# Antibody variants against DNA damage-inducible protein I

The target was DNA damage-inducible protein I from Enterobacterales.

Target sequence: MRVEVTIDKTKPPPSGAIEALTIELSKRVNRQFPDAVIQVRYASANGLSVLRGRKTDRDLIEEIRQETWESADEWFSTE

Starting antibody Fv, numbered sequentially along each chain: VH: QVQLVQSGAEVKKPGSSVKVSCKASGGFFDYLNIHWVRQAPGQGLEWIGRIILIIGQTNYNQKFKGRATITADKSTSTAYMELSSLRSEDTAVYYCANMMIRSESSRDYWGQGTLVTVSS VL: QIQLTQSPSSLSASVGDRVTITCSASSSVLHMYWYQQKPGKAPKAWIYYTDKLASGVPSRFSGSGSGTDYTLTISSLQPEDFATYYCQQLQDFPKTFGGGTKVEIK

Predicted starting complex, target first:
């Protein structure tokens, strides 16, 4: 299973957030999908793509992605 | 401790708009997830929408599509909810809330509510 | 959208009674969240992640459930438990609430 998260490059998150998100999102997704490989990159739009997964897997990973951002104080310092 | 303080009560005519403010203090505004919830007199809670401030992402209840707009001003630590084309059924107490329940320290802070009355 | 049906809509019970409130989801959710609201006040988070008590919530409260069926239980009802309780799902948009359960003390 491969998970790609894209971040709109015209509305970038705070500095260092891509790296921190990759680490934290990998940790959370791997609890449910131990073999998943997570990649976060800039693109022309925000997005989520799940390869070699079921639709229910994509829906769960999307929820994990939203929860990860909603709890940013737990894993990301904005300094 | 985060505090959320909302703007005062408003009386509006049908067809007009209202913009409710929600000022945060006592924490880092960027970490907040501001939800807007309303409660008509004697009724239950209804979710309007939210903003994840750290990334500026908004999501809306489709029931309010085209009528609700949620914004924020980081320089004043203030979130806003604007509801247009008001009807009498929009009469309610409007709450802003930080609904972050992923942590035991609880970030569930609610504003005091803003009564919006829509009548002719 | 996920509809949440609470039961009962209201109840009246004596101090010391065991009270159970149910919340039924129209489709499966991973967790349920509960709020207590007293008249004239904003709601307060009461139970999160199905079974975890928010800060300051008495241990007589508990939550359980999975899938579509969730409960809030008060093991020994106290006079200060007079309130309306709402369930909420945070999984899908829109973030829906149950219709509420008003608890009255006899």
């Amino acid at each position: 299973m491969r998970v790609e998260v894209t971040i709109d490059k015209t509305k970038p998150p705070p500095s260092g957030a891509i790296e921190a998100l990759t680490i934290e999102l990998s940790k959370r997704v791997n609890r449910q999908f131990p073999d998943a490989v997570i990649q976060v990159r800039y693109a022309s739009a925000n997005g989520l793509s799940v390869l070699r997964g079921r639709k229910t897997d994509r829906d769960l990973i999307e929820e994990i992605r939203q929860e990860t951002w909603e709890s940013a104080d737990e894993w990301f310092s904005t300094e | 401790q985060v505090q959320l303080v909302q703007s005062g009560a408003e009386v509006k005519k049908p067809g007009s708009s209202v913009k409710v403010s929600c000022k945060a203090s006592g924490g880092f505004f960027d970490y907040l997830n501001i939800h807007w919830v309303r409660q008509a007199p004697g009724q239950g809670l209804e979710w309007i929408g939210r903003i994840i401030l750290i990334i500026g992402q908004t999501n809306y209840n489709q029931k309010f599509k085209g009528r609700a707009t949620i914004t924020a001003d980081k320089s004043t630590s203030t979130a806003y909810m604007e509801l247009s084309s008001l009807r009498s059924e929009d009469t309610a107490v409007y709450y802003c809330a930080n609904m972050m329940i992923r942590s035991e320290s609880s970030r569930d802070y609610w504003g005091q509510g803003t009564l919006v009355t829509v009548s002719s | 959208q996920i509809q949440l049906t609470q039961s009962p809509s209201s109840l009246s019970a004596s101090v010391g009674d065991r009270v159970t409130i149910t919340c039924s989801a129209s489709s499966s959710v991973l967790h349920m969240y509960w709020y207590q609201q007293k008249p004239g006040k904003a709601p307060k988070a009461w139970i999160y992640y199905t079974d975890k008590l928010a800060s300051g919530v008495p241990s007589r409260f508990s939550g359980s459930g999975s899938g579509t069926d969730y409960t809030l239980t008060i093991s020994s009802l106290q006079p200060e438990d007079f309130a309306t309780y709402y369930c909420q799902q945070l999984q899908d948009f829109p973030k829906t609430f149950g219709g509420g359960t008003k608890v009255e003390i006899k």

All structures and binding outcomes here were predicted from modelled interfaces, not measured.

## Trial 1: heavy-chain Y31N+R102Y and light-chain Q91Y

Heavy-chain Y31N+R102Y with light-chain Q91Y gave a far poorer predicted binder than the starting design, which remained the incumbent. Heavy-chain Y31 had rested against target A72, D73 and T78 and hydrogen-bonded to the target backbone at F76 and T78. Heavy-chain R102 had formed salt bridges with target E67 and E70. The variant could not be placed reliably. Losing the ring at 31 and the charge at 102 plausibly hurt, but their effects could not be separated.

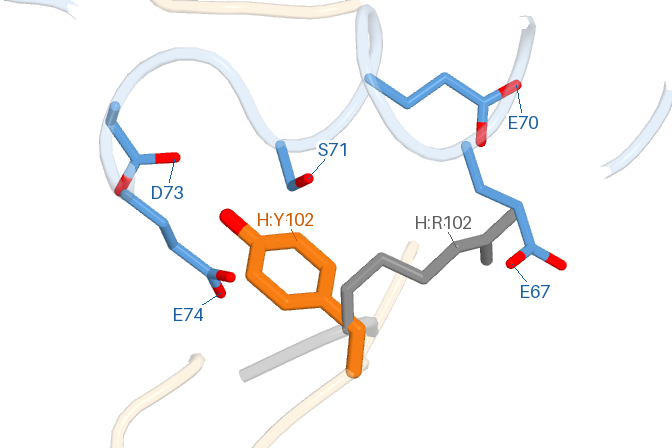
Heavy-chain R102Y laid onto the earlier pose, with the old side chain gray, the new one orange, and target E67, E70, S71, D73 and E74 blue. Throughout, dashed lines are the polar contacts of just the one model drawn; a bond that most other predictions lack is treated as absent in the text.

## Trial 2: heavy-chain R107A

Heavy-chain R107A was predicted to weaken binding and was not kept. This CDR-H3 arginine had formed a salt bridge with target D73, whereas the short, neutral alanine made no lasting contact. The missing charge pair was the likely cost.

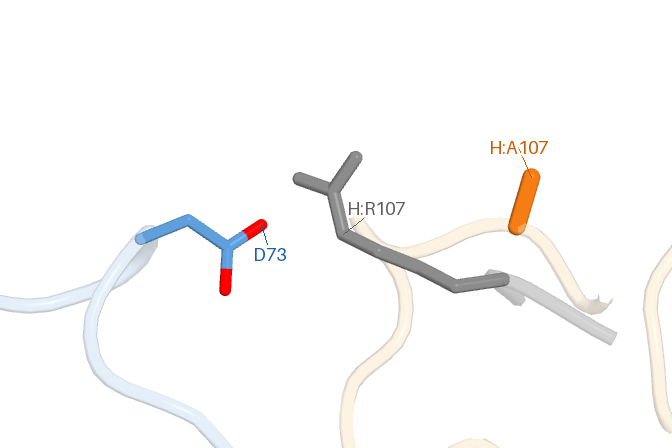
Heavy-chain R107A beside target D73.

## Trial 3: light-chain L30R

With light-chain L30R the modelled interaction got stronger, and the variant became the incumbent. In CDR-L1, leucine had leaned against target L60; arginine instead formed a salt bridge with target E63. Heavy-chain I101 also gained contact with target E70. A positive side chain apparently suited this acidic helix better than a hydrophobic one.

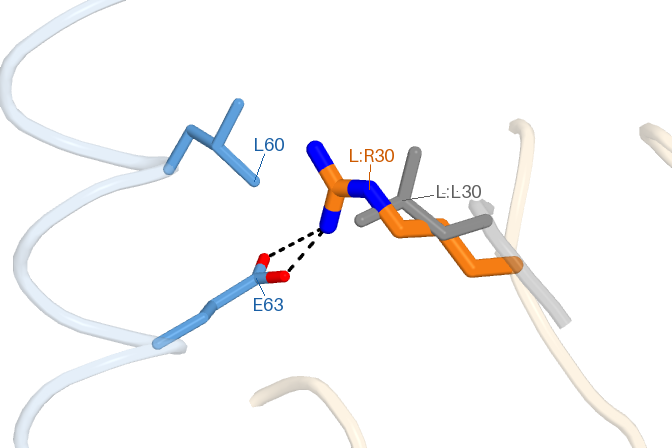
Light-chain L30R with target L60 and E63.

## Trial 4: heavy-chain N33V+I101V+R107D

Heavy-chain N33V+I101V+R107D was expected to reduce affinity, so the incumbent stayed. Valine at 33, in CDR-H1, still touched target E70 but lacked asparagine's hydrogen bond to its backbone. The shortened side chain at 101 let go of E70, although heavy-chain M100 now met it. Aspartate at 107 lost the salt bridge to target D73. Any of these losses could have contributed.

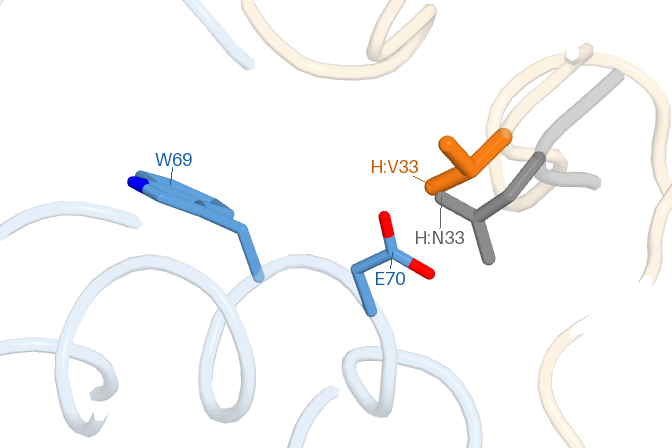
Heavy-chain N33V near target W69 and E70.

## Trial 5: heavy-chain N98R+I101R+D108S

The CDR-H3 combination N98R+I101R+D108S was predicted to impair binding and was set aside. Heavy-chain position 98, previously unengaged, now formed salt bridges with target D73 and E74, and R101 paired with target E67 and E70. Position 108 stayed out of contact.

However, the pose shifted. Despite some new contacts, heavy-chain Y31 and N33 lost their hydrogen bonds to the target backbone at F76 and E70, respectively, and light-chain F93 left target Q66. The added salt bridges seemingly did not repay the disturbed fit.

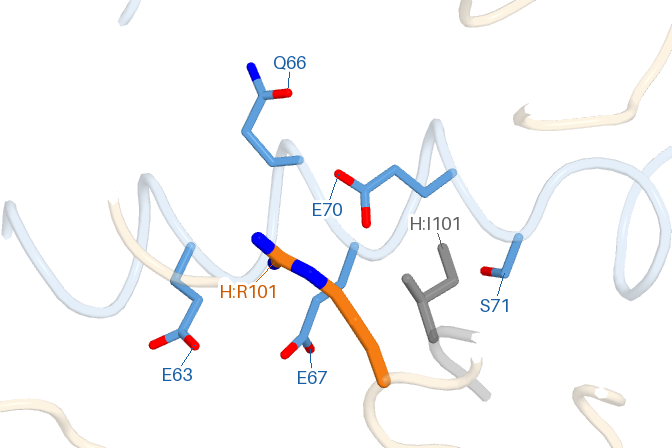
Heavy-chain I101R with target E63, Q66, E67, E70 and S71.

## Trial 6: heavy-chain I54V

Heavy-chain I54V made the modelled interaction much weaker and was dropped. This CDR-H2 isoleucine had nestled among target P14, W69, A72 and F76, while valine reached only W69. Valine is just one carbon smaller, which suggested that this hydrophobic patch needed to be filled closely.

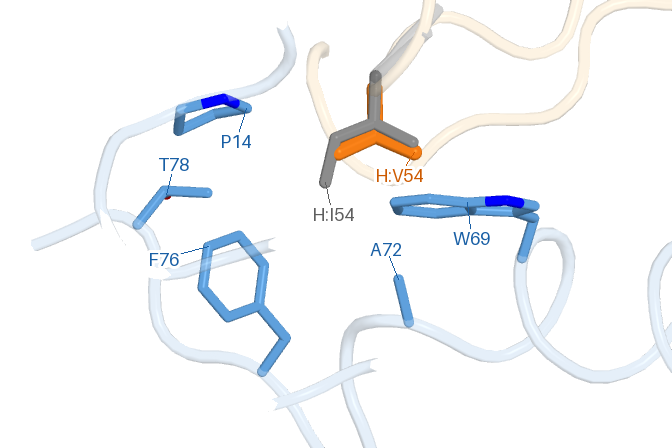
Heavy-chain I54V among target P14, W69, A72, F76 and T78.

## Trial 7: heavy-chain I54V+R107D and light-chain F93S

Combining heavy-chain I54V+R107D with light-chain F93S produced a poorer predicted binder, leaving the incumbent in place. Heavy-chain V54 lost target P14 but this time held W69, A72 and F76. Heavy-chain D107 gave up target D73, and light-chain S93 gave up target Q66, which gained a hydrogen bond from heavy-chain Q57. The penalty was smaller than for I54V alone, perhaps because valine was better seated here.

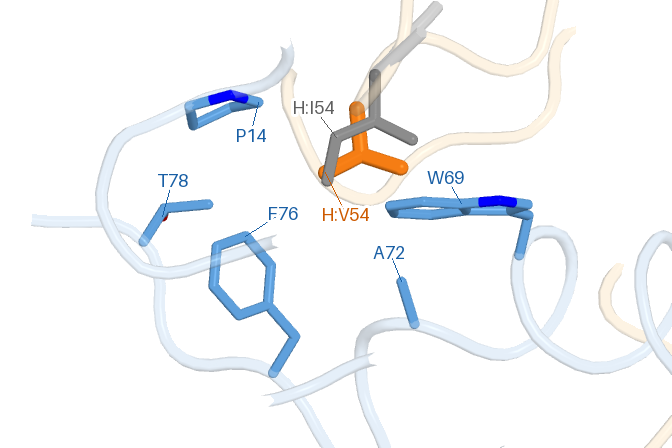
Heavy-chain I54V in the combined variant, with target P14, W69, A72, F76 and T78.

## Trial 8: light-chain Q91Y

Light-chain Q91Y left predicted binding essentially unchanged and was not adopted. In CDR-L3, tyrosine kept glutamine's contact with target E63 and added a hydrogen bond to it. Target Q66 meanwhile exchanged its contact with light-chain F93 for a hydrogen bond with heavy-chain Q57. That Q91Y was tolerated here pointed to the heavy-chain mutations as the likelier trouble in trial 1.

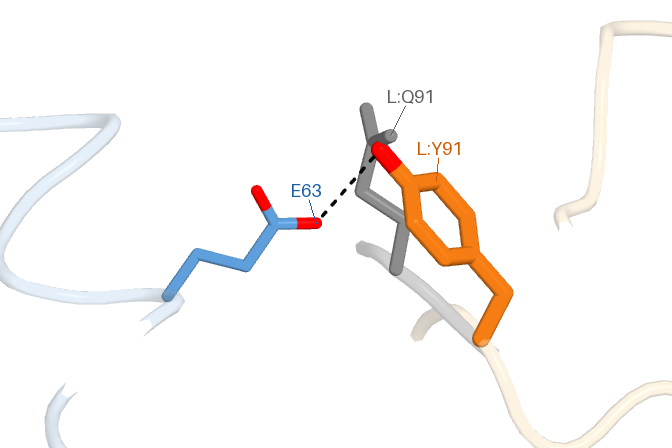
Light-chain Q91Y beside target E63.

## Trial 9: heavy-chain G56E+I101F+R107S

Heavy-chain G56E+I101F+R107S was predicted to improve binding, and all three mutations entered the incumbent. The mutated residues' own contacts did not explain this: E56 only grazed target K11, as glycine had, F101 lost target E70, and S107 lost target D73.

Elsewhere, light-chain F93 left target Q66, heavy-chain Q57 hydrogen-bonded to it, and heavy-chain R102 gained a hydrogen bond to the target's E70 backbone. The loops may have settled more favorably, though no single mutation could be credited. The salt bridge from position 107 was evidently dispensable in this setting.

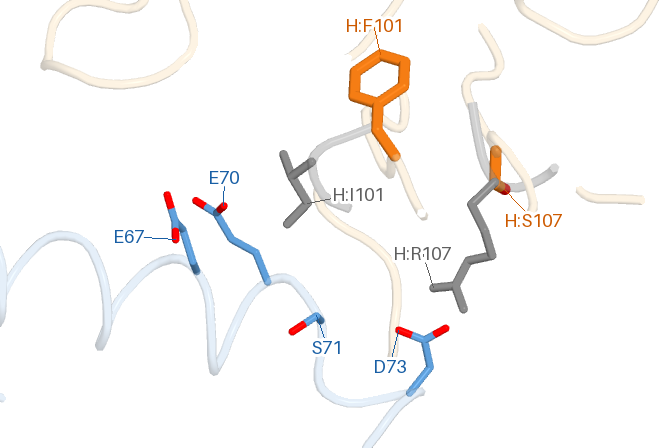
Heavy-chain I101F+R107S with target E67, E70, S71 and D73.

## Trial 10: light-chain Q91L

Light-chain Q91L was expected to reduce affinity sharply and was discarded. Glutamine had only brushed target E63 in the incumbent, whereas leucine pressed against it. Light-chain F93 regained target Q66, but heavy-chain R50 and Q57 lost their hydrogen bonds to that residue. Those losses may have mattered, as may covering a carboxylate with a side chain that, unlike glutamine or tyrosine, cannot hydrogen-bond.

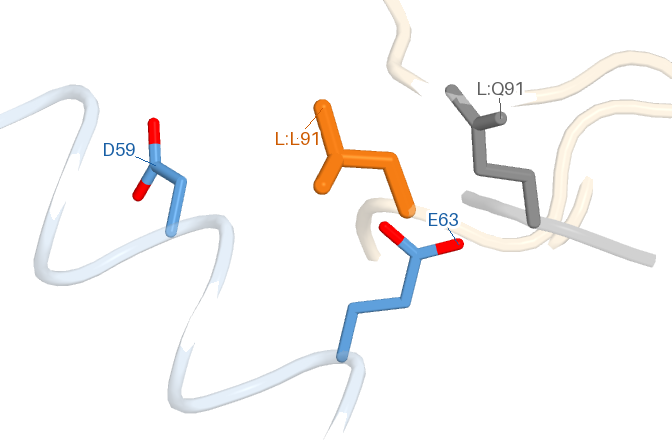
Light-chain Q91L near target D59 and E63.

## Trial 11: heavy-chain Q57E

Heavy-chain Q57E was predicted to strengthen binding greatly and was carried forward. This CDR-H2 residue traded its hydrogen bond with target Q66 for one with target N46 and a salt bridge with target R65. Light-chain F93 also returned to Q66. Glutamate is nearly the same size as glutamine, so its charge probably drove the gain, with attraction to R65 outweighing repulsion from nearby target E62.

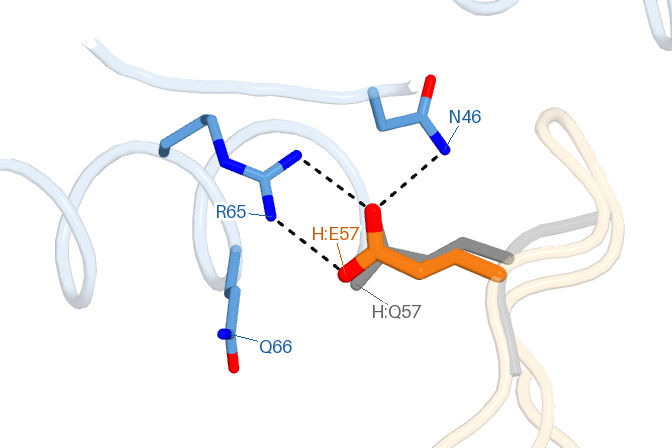
Heavy-chain Q57E with target N46, R65 and Q66.

## Trial 12: light-chain R30Y

The modelled interaction got weaker with light-chain R30Y, so arginine stayed. In the incumbent it formed salt bridges with target E63 and E67, while tyrosine merely skimmed E63. Heavy-chain R102 also lost its hydrogen bond to the target's E70 backbone. A neutral ring seemed a poor substitute for positive charge here.

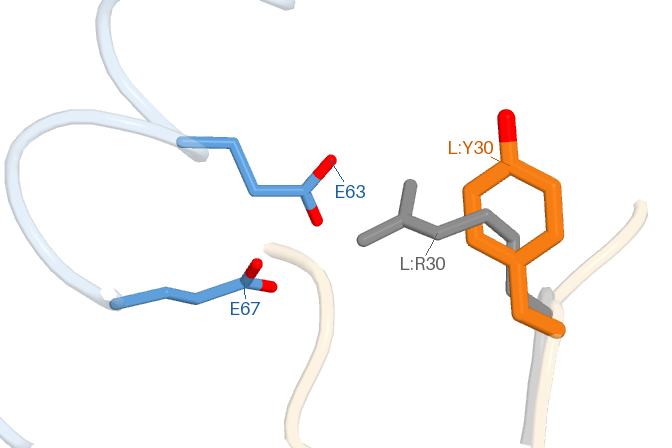
Light-chain R30Y beside target E63 and E67.

## Trial 13: light-chain R30K

Light-chain R30K was about as good a predicted binder as the incumbent, which was retained. Lysine made only glancing contact with target E63 and did not reproduce arginine's salt bridges. Since tyrosine had touched just as little and fared worse, positive charge near the acidic helix may have counted for more than exact pairing.

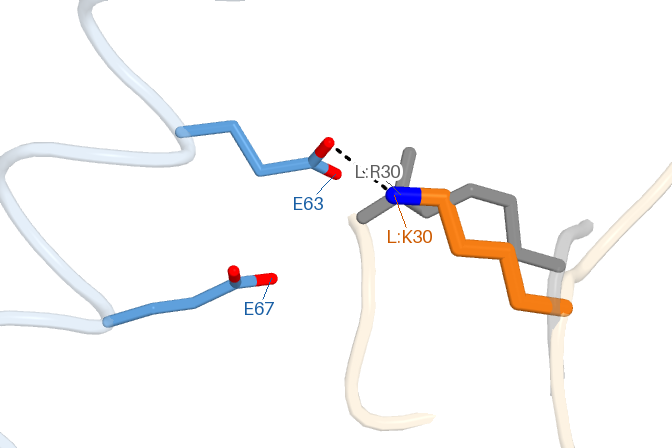
Light-chain R30K beside target E63 and E67.

## Trial 14: heavy-chain N33L+E56D+E57N

Heavy-chain N33L+E56D+E57N was predicted to impair binding severely and was not kept. The antibody adopted a different pose. Heavy-chain L33 lay against target E67 and, lacking asparagine's side-chain amide, hydrogen-bonded to target E70 through its own backbone. Heavy-chain D56 lost target K11, and N57 abandoned target N46 and R65 for a faint contact with D59. Given trial 11, losing glutamate at 57 probably contributed, but the mutations were not tested separately.

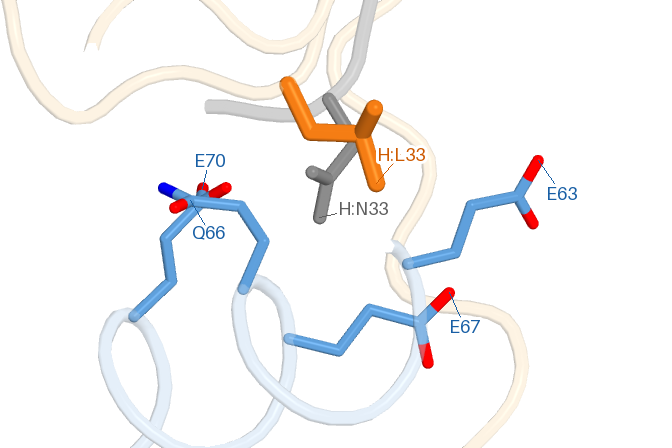
Heavy-chain N33L, with the old binder laid onto the new pose, near target E63, Q66, E67 and E70.

## Trial 15: light-chain R30D

Light-chain R30D yielded a far poorer predicted binder, and the incumbent stood. No dependable binding arrangement emerged, so the new contacts were unknown. Aspartate put a negative charge where arginine had paired with target E63 and E67, making repulsion the likely cause.

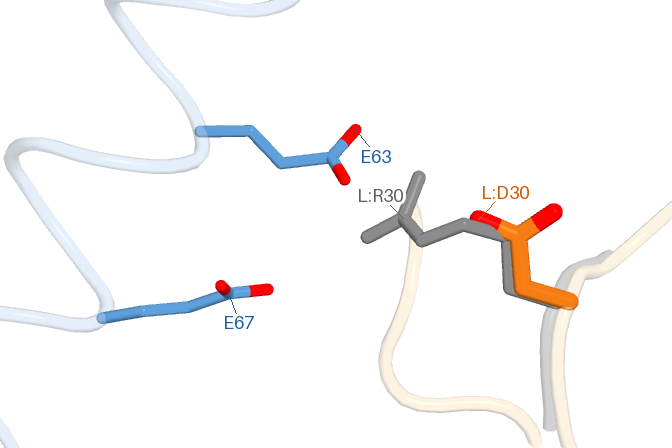
Light-chain R30D laid onto the earlier pose, with target E63 and E67.

## The best design and what the predictions favor

The best design came from trial 11 and carried heavy-chain G56E+Q57E+I101F+R107S with light-chain L30R. It was a far better predicted binder than the start, with a confidently modelled interface.

Final sequence: VH: QVQLVQSGAEVKKPGSSVKVSCKASGGFFDYLNIHWVRQAPGQGLEWIGRIILIIEETNYNQKFKGRATITADKSTSTAYMELSSLRSEDTAVYYCANMMFRSESSSDYWGQGTLVTVSS VL: QIQLTQSPSSLSASVGDRVTITCSASSSVRHMYWYQQKPGKAPKAWIYYTDKLASGVPSRFSGSGSGTDYTLTISSLQPEDFATYYCQQLQDFPKTFGGGTKVEIK

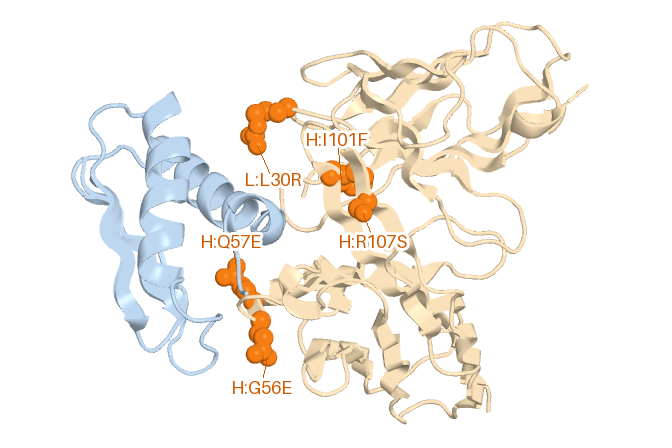
The final complex, with the target pale blue, the binder pale orange and side chains that differ from the start as orange spheres.

The predictions favor a binder that matches the target helix's local charge. Light-chain 30 should be arginine or lysine, facing target E63 and E67, while heavy-chain 57 should be glutamate, facing target R65 and N46. In the final model, heavy-chain R50 paired with target E70, and heavy-chain R102 with target D73 and E74, though neither was tested alone.

They also favor a close fit. Heavy-chain I52, I54 and I55 covered the hydrophobic patch around target W69, with isoleucine strongly preferred to valine at 54. Heavy-chain Y31 and N33 hydrogen-bonded to the target backbone and look worth keeping, although they were changed only in combinations. Light-chain 91 appears to need a side chain that can hydrogen-bond.

The predictions argue against an acid at light-chain 30, leucine at light-chain 91, a smaller side chain at heavy-chain 54, and extra CDR-H3 salt bridges that come at the expense of the pose and its backbone hydrogen bonds.